# A nanobody against a bacterial PadR regulator

## The starting design

The starting design was a nanobody with no well-defined position on its target, a bacterial PadR N-terminal domain-containing transcription regulator. No binding was measured in this work, and every structure and outcome is a computed prediction.

Target sequence: MRISPQTIAVLNALQKSSKGWTHGYELSKVTGLKSGTLYPILVRLHDEGWLEAKWEPSREQGRPPRHLYRITAAGSSESKEILQLGEAKRRTQRLAYER

Starting nanobody: QVQLQESGGGLVQAGGSLRLSCTVSGRTRSSNGVGWFRQAAGKGREFVAAMSWGDTEAYHTDSVKGRFTISKDSAKNTMYLQMNSLKPEDTAVYYCAHEPGLGLEGGYGGFTNWGQGTQVTVSS

The two are predicted to dock like this:
Amino acid sequence: MRISPQTIAVLNALQKSSKGWTHGYELSKVTGLKSGTLYPILVRLHDEGWLEAKWEPSREQGRPPRHLYRITAAGSSESKEILQLGEAKRRTQRLAYER
Amino acid sequence: QVQLQESGGGLVQAGGSLRLSCTVSGRTRSSNGVGWFRQAAGKGREFVAAMSWGDTEAYHTDSVKGRFTISKDSAKNTMYLQMNSLKPEDTAVYYCAHEPGLGLEGGYGGFTNWGQGTQVTVSS
Repeated sequence: MRISPQTIAVLNALQKSSKGWTHGYELSKVTGLKSGTLYPILVRLHDEGWLEAKWEPSREQGRPPRHLYRITAAGSSESKEILQLGEAKRRTQRLAYER
Repeated sequence: QVQLQESGGGLVQAGGSLRLSCTVSGRTRSSNGVGWFRQAAGKGREFVAAMSWGDTEAYHTDSVKGRFTISKDSAKNTMYLQMNSLKPEDTAVYYCAHEPGLGLEGGYGGFTNWGQGTQVTVSS
């Protein structure tokens, strides 16, 4: 899987969730990514087996539930390596920073 | 470009059973899912059940638990709604809808494409 800066931000946000499950809108707020960018990332992470999702029961009858997201054990292991490589890369590239 | 087609509706006596089918065409992913909704005359559309293609767990609204079961046949790109112990209050147009999965918005905003609907009529 290709790892964009935006994907790194999402992985970082998922790793910091102390209780595991979080809403998509909270991920959007923490990462600053809008739905058009965030949603495809969540889909790819889920397809890779790094993210799991479940439905949160609706508080209102007849309304569809919302999704909650959590990083998997496999995703946690893989993302730690990716995040450490990303930090090392950022340290070596700071003098030549663009964007 | 996902399209959905419901089938299996009809007239049935109270206490009877029907199985609805929702055939999905177009590209799908394991994180995608289908939700079943229903709309009785003069009322709003209400959620019934949902299931993802890649998961075995299903979600059913409380009013249909124990009577309705969503299931899937991924080889046929088809979701089913088995409806048992039907009551006149289950009379409605039933819609299936594509959920891309992992949507940021709750409610109906998580379902992007809808079928045309199939009428279920339960006589007393």

Residues are numbered sequentially along each chain, without an antibody numbering scheme. All mutations were in the nanobody, and each variant was made from, and compared with, the best design so far.

## The CDR1 and CDR3 loops

The first variant combined S31T in CDR1 with E99D and L102M in CDR3. With the complex so uncertain, none of the old residues had an identifiable partner. Predicted binding was reduced. The variant could not be placed reliably either, so contacts offered no explanation, and the mutations could not be judged separately.

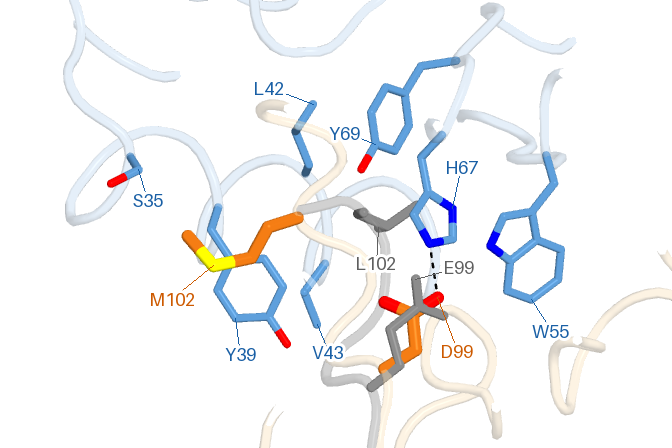
L102M and E99D near target Y39, L42, V43, W55 and H67, with old side chains in gray, new ones in orange and target residues in blue. The close-ups each come from a single predicted structure, whose polar contacts are dashed; the description keeps to bonds found in a majority of the models.

G101L, L102I and L104S changed the middle of CDR3, again at positions without known partners. Together they were predicted to be beneficial, and all were carried forward. The nanobody now had a defined position. Its L101 lay against target H46 and made a backbone hydrogen bond to target H67, its I102 nestled among target L42, V43, H46 and Y69, and its S104 rested on target Y39. Fitting aliphatic side chains to this largely hydrophobic, mostly helical patch probably anchored the loop, though no single mutation could take the credit.

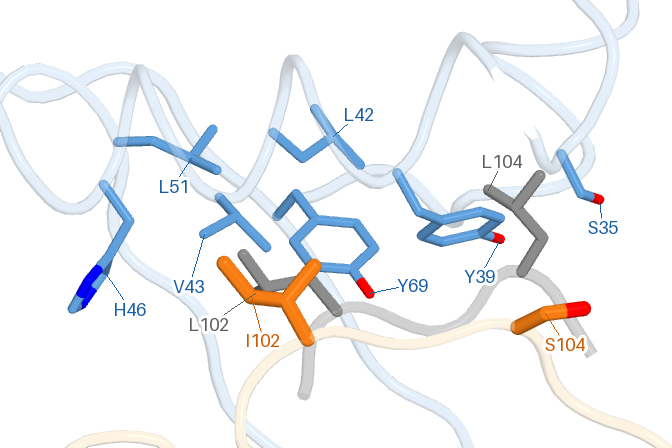
L102I and L104S with target Y39, L42, V43, H46 and Y69.

## The surface around target W55

S52T and Y59H in CDR2 came with E99P in CDR3. S52 had grazed target W55, while Y59 had hydrogen-bonded to that residue's backbone and lain against both it and target P57. E99 had both packed against and hydrogen-bonded to target W55 and H67. The combination was predicted to be deleterious, and the nanobody's placement became uncertain. Proline cannot make glutamate's side-chain hydrogen bonds and histidine has less reach than tyrosine, so either might have contributed.

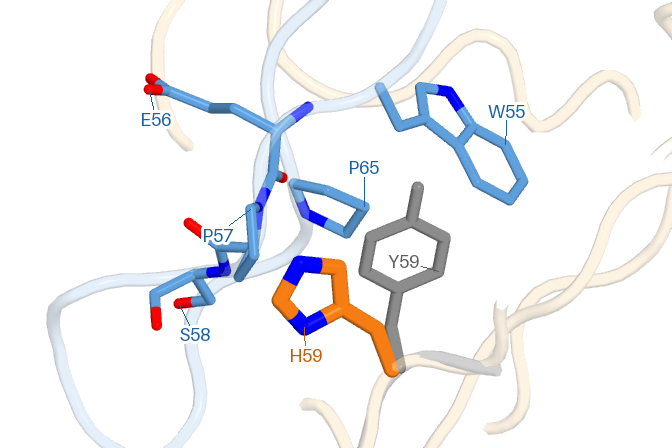
Y59H laid onto the earlier design's pose, near target W55 and P57.

S31P altered a CDR1 serine that had no consistent contact with the target. Predicted binding was greatly reduced, and no reliable complex emerged. Lost contacts did not explain this. Proline restricts the backbone and removes an amide hydrogen, so it may have distorted the loop.

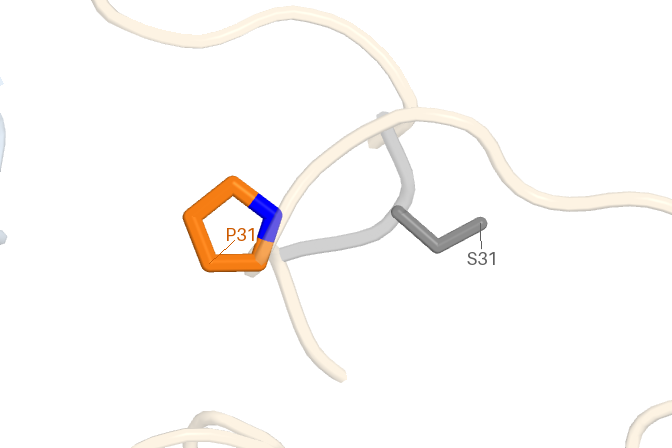
S31P laid onto the earlier design's pose, with no target residue close enough to be drawn.

E99N, G109W and F111V were tried together in CDR3. E99 had held target W55 and H67, G109 had brushed target P64, and F111 had covered target W55 and P64. This set was predicted to be deleterious, leaving the binding mode unresolved. It removed a charge, added bulk and shrank a hydrophobic side chain all at once, and any of these could have mattered.

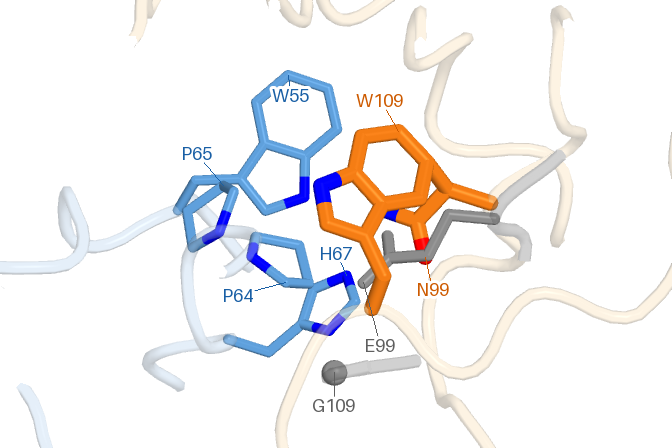
E99N and G109W beside target W55, P64, P65 and H67.

G33R put a long, charged side chain on a CDR1 glycine that had only skimmed target W55. Predicted binding was reduced, and the nanobody no longer settled in one place. There may have been too little room for arginine so near the tryptophan.

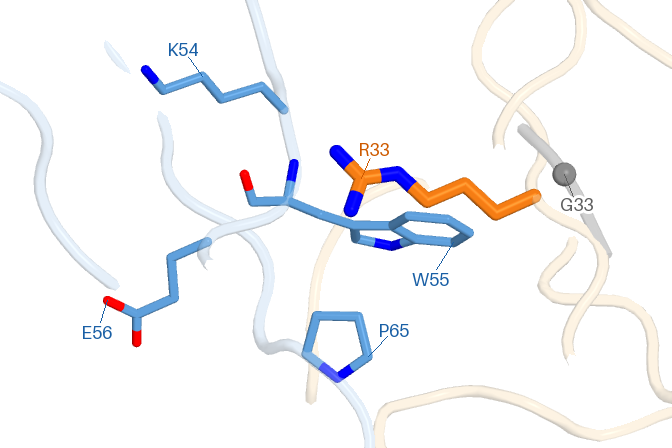
G33R laid onto the earlier design's pose, near target K54, W55, E56 and P65.

F111K replaced the CDR3 ring that lay against target W55 and P64. The mutation was predicted to be deleterious, and the complex lost its definition. A flexible, charged lysine was probably a poor match for the nonpolar faces of tryptophan and proline.

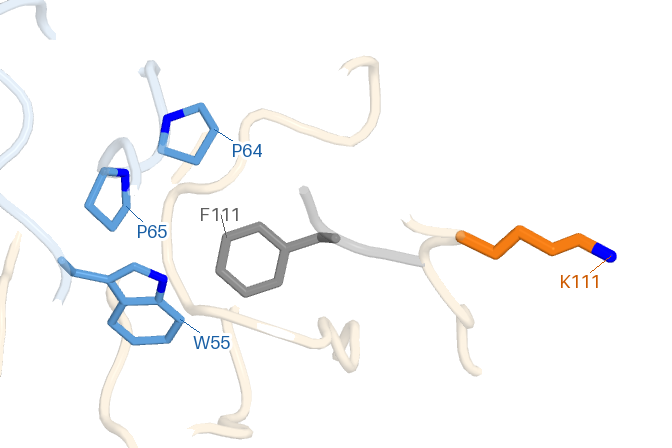
F111K laid onto the earlier design's pose, with target W55, P64 and P65.

F111V, now on its own, exchanged the same ring for a small hydrophobic side chain. Here predicted binding was sharply reduced, again without a dependable placement. Hydrophobicity alone seemed insufficient, and the site probably needed phenylalanine's broad, flat surface. The drop was larger than in the triple variant containing F111V, a caution against assuming that effects add up.

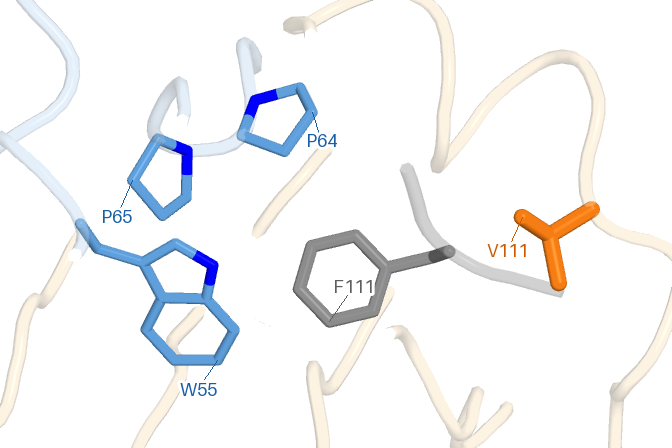
F111V laid onto the earlier design's pose, with target W55, P64 and P65.

A50T enlarged a CDR2 alanine that sat against target W55. It was predicted to be strongly deleterious, and the model could no longer place the nanobody with confidence. The methyl group probably fitted snugly, leaving no space for a branched side chain with a hydroxyl to satisfy.

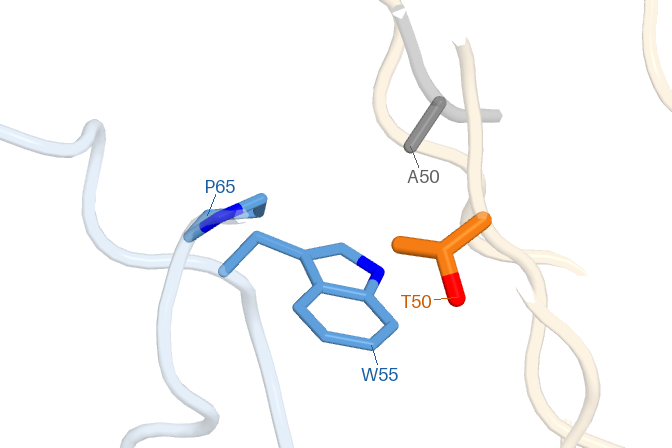
A50T next to target W55 and P65.

## CDR3 along the target's helix, strand and loop

I102V trimmed the isoleucine lodged among target L42, V43, H46 and Y69. Predicted binding was reduced, and the position of the nanobody became unclear. Valine keeps the branching but is one carbon shorter, so it likely left the hydrophobic patch incompletely filled.

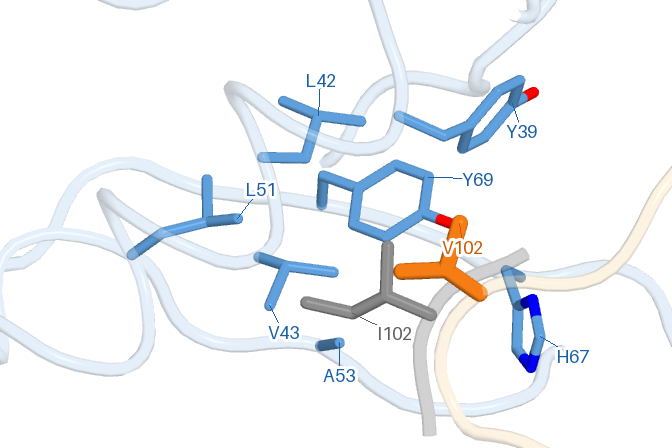
I102V laid onto the earlier design's pose, among target Y39, L42, V43, L51, A53 and Y69.

E105L replaced a glutamate that had lain along target R66 and H67, hydrogen-bonding to the histidine's side chain and backbone. The change was predicted to be deleterious, and no clear binding mode remained. Leucine cannot form those bonds, and it also gives up a negative charge that probably suited the neighbouring arginine.

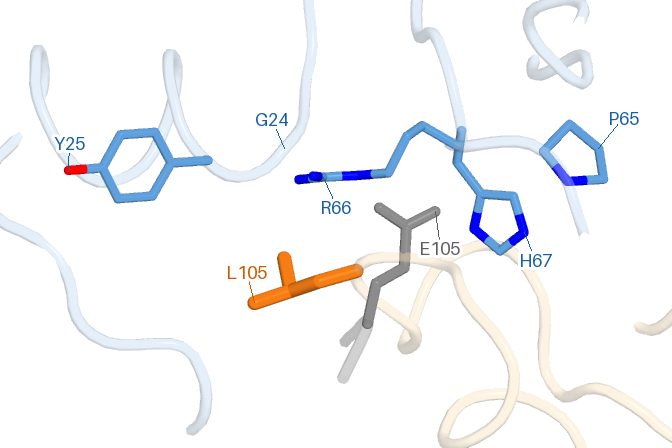
E105L near target Y25, P65, R66 and H67.

P100S changed a proline whose contact with the target was a backbone hydrogen bond to H67. Predicted binding was reduced. Serine kept that bond, but the rest of the loop shifted. Nanobody I102 traded target H46 for target Y39, while nanobody S104 and E105 lost their packing against target Y39 and R66, respectively. The proline had probably helped hold CDR3 in shape.

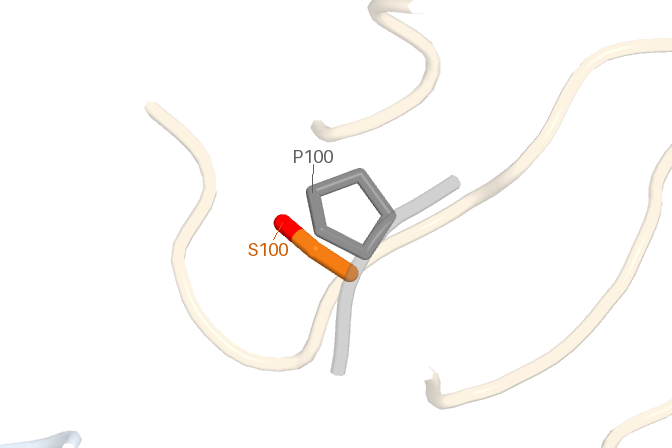
P100S, with no target residue close enough to be drawn.

G107P replaced a glycine that had made only glancing contact with target R63. It was predicted to be beneficial and was kept. The proline merely brushed target P64, so new contacts hardly explained the gain. More plausibly, it stiffened a glycine-rich stretch in a shape compatible with the interface.

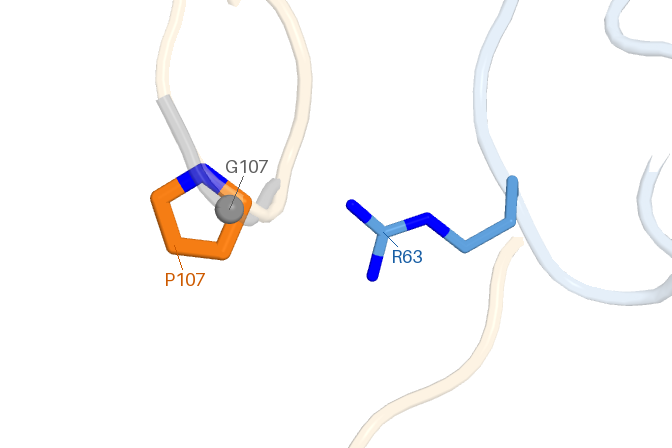
G107P near target R63.

E99D, this time alone, shortened the glutamate that packed against and hydrogen-bonded to target W55 and H67. Predicted binding was greatly improved, and the mutation was carried forward. Aspartate kept the same interactions, while the nanobody's framework residues T61 and S63 gained packing and a backbone hydrogen bond, respectively, with target Q61. Nanobody L101 moved from target H46 to target K54, and nanobody N32 let go of target W55. The shorter acid may have let the whole domain seat better. E99D had also been in the first variant, where its companions or the original CDR3 sequence may have masked its value.

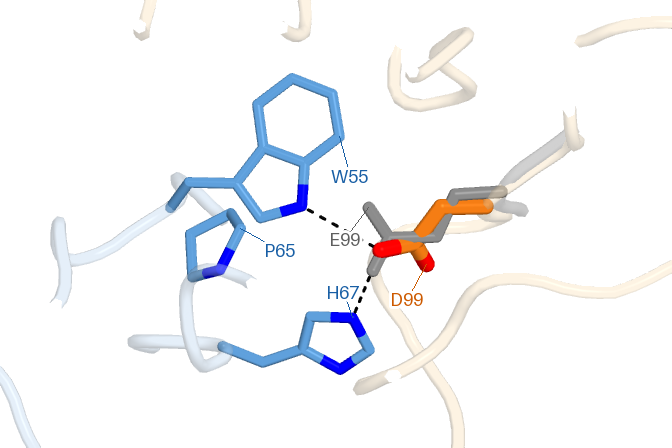
E99D with target W55, P65 and H67.

R29G in CDR1 was combined with Y108N and F111Y in CDR3. R29 had formed a salt bridge with target D47, Y108 had grazed target P64, and F111 now lay against target W55 and P65. The trio was predicted to be strongly deleterious. The salt bridge was gone, N108 still only grazed target P64, and Y111 made just light contact with target W55 and P64. Nanobody T61 and D62 also lost contacts with the target's Q61–G62 loop. The missing ion pair and looser ring packing were both plausible causes, but could not be separated.

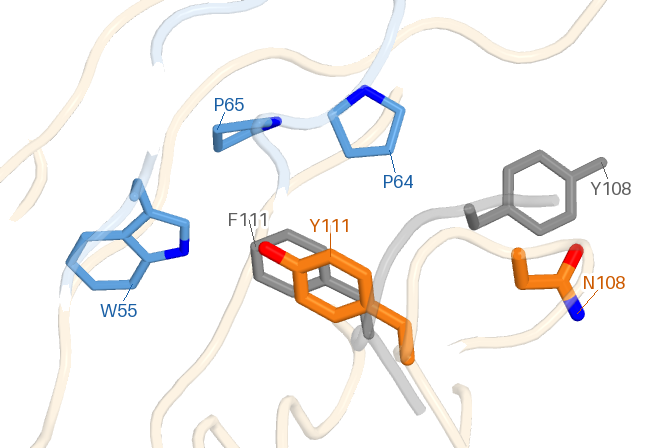
F111Y and Y108N near target W55, P64 and P65.

G110R added a large side chain where glycine had lightly contacted target H67. Predicted binding was much reduced. The arginine did pack against and hydrogen-bond to that histidine, and nanobody L101 and I102 gained contacts with target H46 and Y39, respectively. However, the salt bridge to target D47 was lost, as were framework contacts with target Q61. Making room for arginine probably shifted the nanobody, trading distant interactions for local ones.

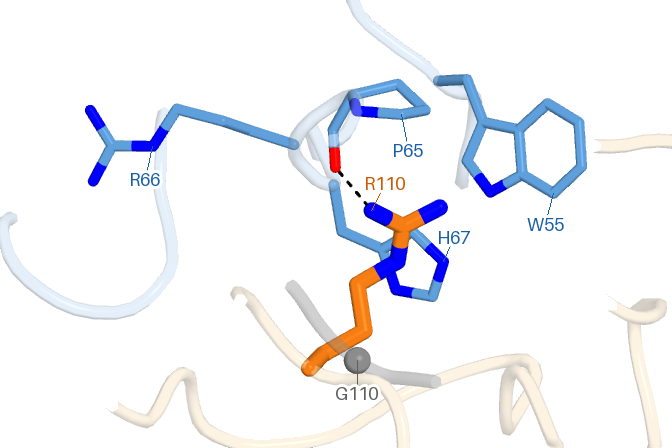
G110R with target W55, P65, R66 and H67.

## The whole interface

The best design overall carried E99D, G101L, L102I, L104S and G107P, all in CDR3. Its predicted binding was greatly improved over the start, and its interface was modelled with confidence.

Final nanobody: QVQLQESGGGLVQAGGSLRLSCTVSGRTRSSNGVGWFRQAAGKGREFVAAMSWGDTEAYHTDSVKGRFTISKDSAKNTMYLQMNSLKPEDTAVYYCAHDPLIGSEGPYGGFTNWGQGTQVTVSS

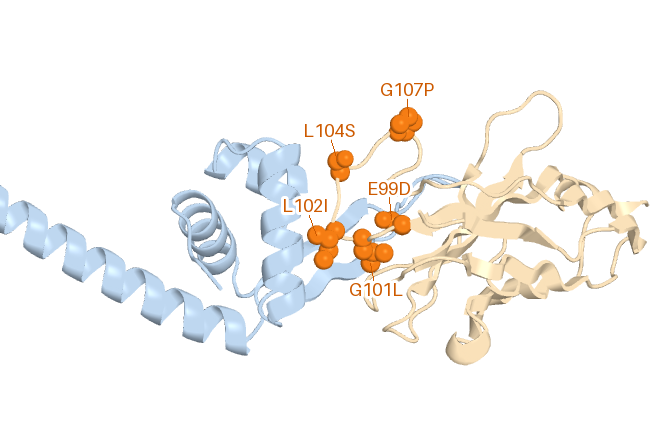
The final complex, with the target in pale blue, the nanobody in pale orange and side chains that differ from the start as orange spheres.

The predictions favored a binder that surrounded target W55, using a small A50, aromatic Y59 and F111, and a short acid, D99, that also hydrogen-bonded to target H67. They favored aliphatic residues in mid-CDR3, with L101 along target A53 to W55 and I102 filling the patch of target L42, V43, H46, A53 and Y69. The backbone of nanobody L101 and G103 bonded to target H67 and Y69, acidic E105 suited target R66 and H67, and prolines at nanobody positions 100 and 107 probably steadied the loop.

At the edges, the favored arrangement paired nanobody R29 with target D47 and laid the framework, notably F47 and T61 to S63, against the target loop from Q61 to P65, though these contacts were never tested singly. The predictions argued against enlarging nanobody G33, A50 or G110, shrinking I102, replacing F111 with a small or charged residue, making E105 hydrophobic, removing P100 or putting proline at position 31.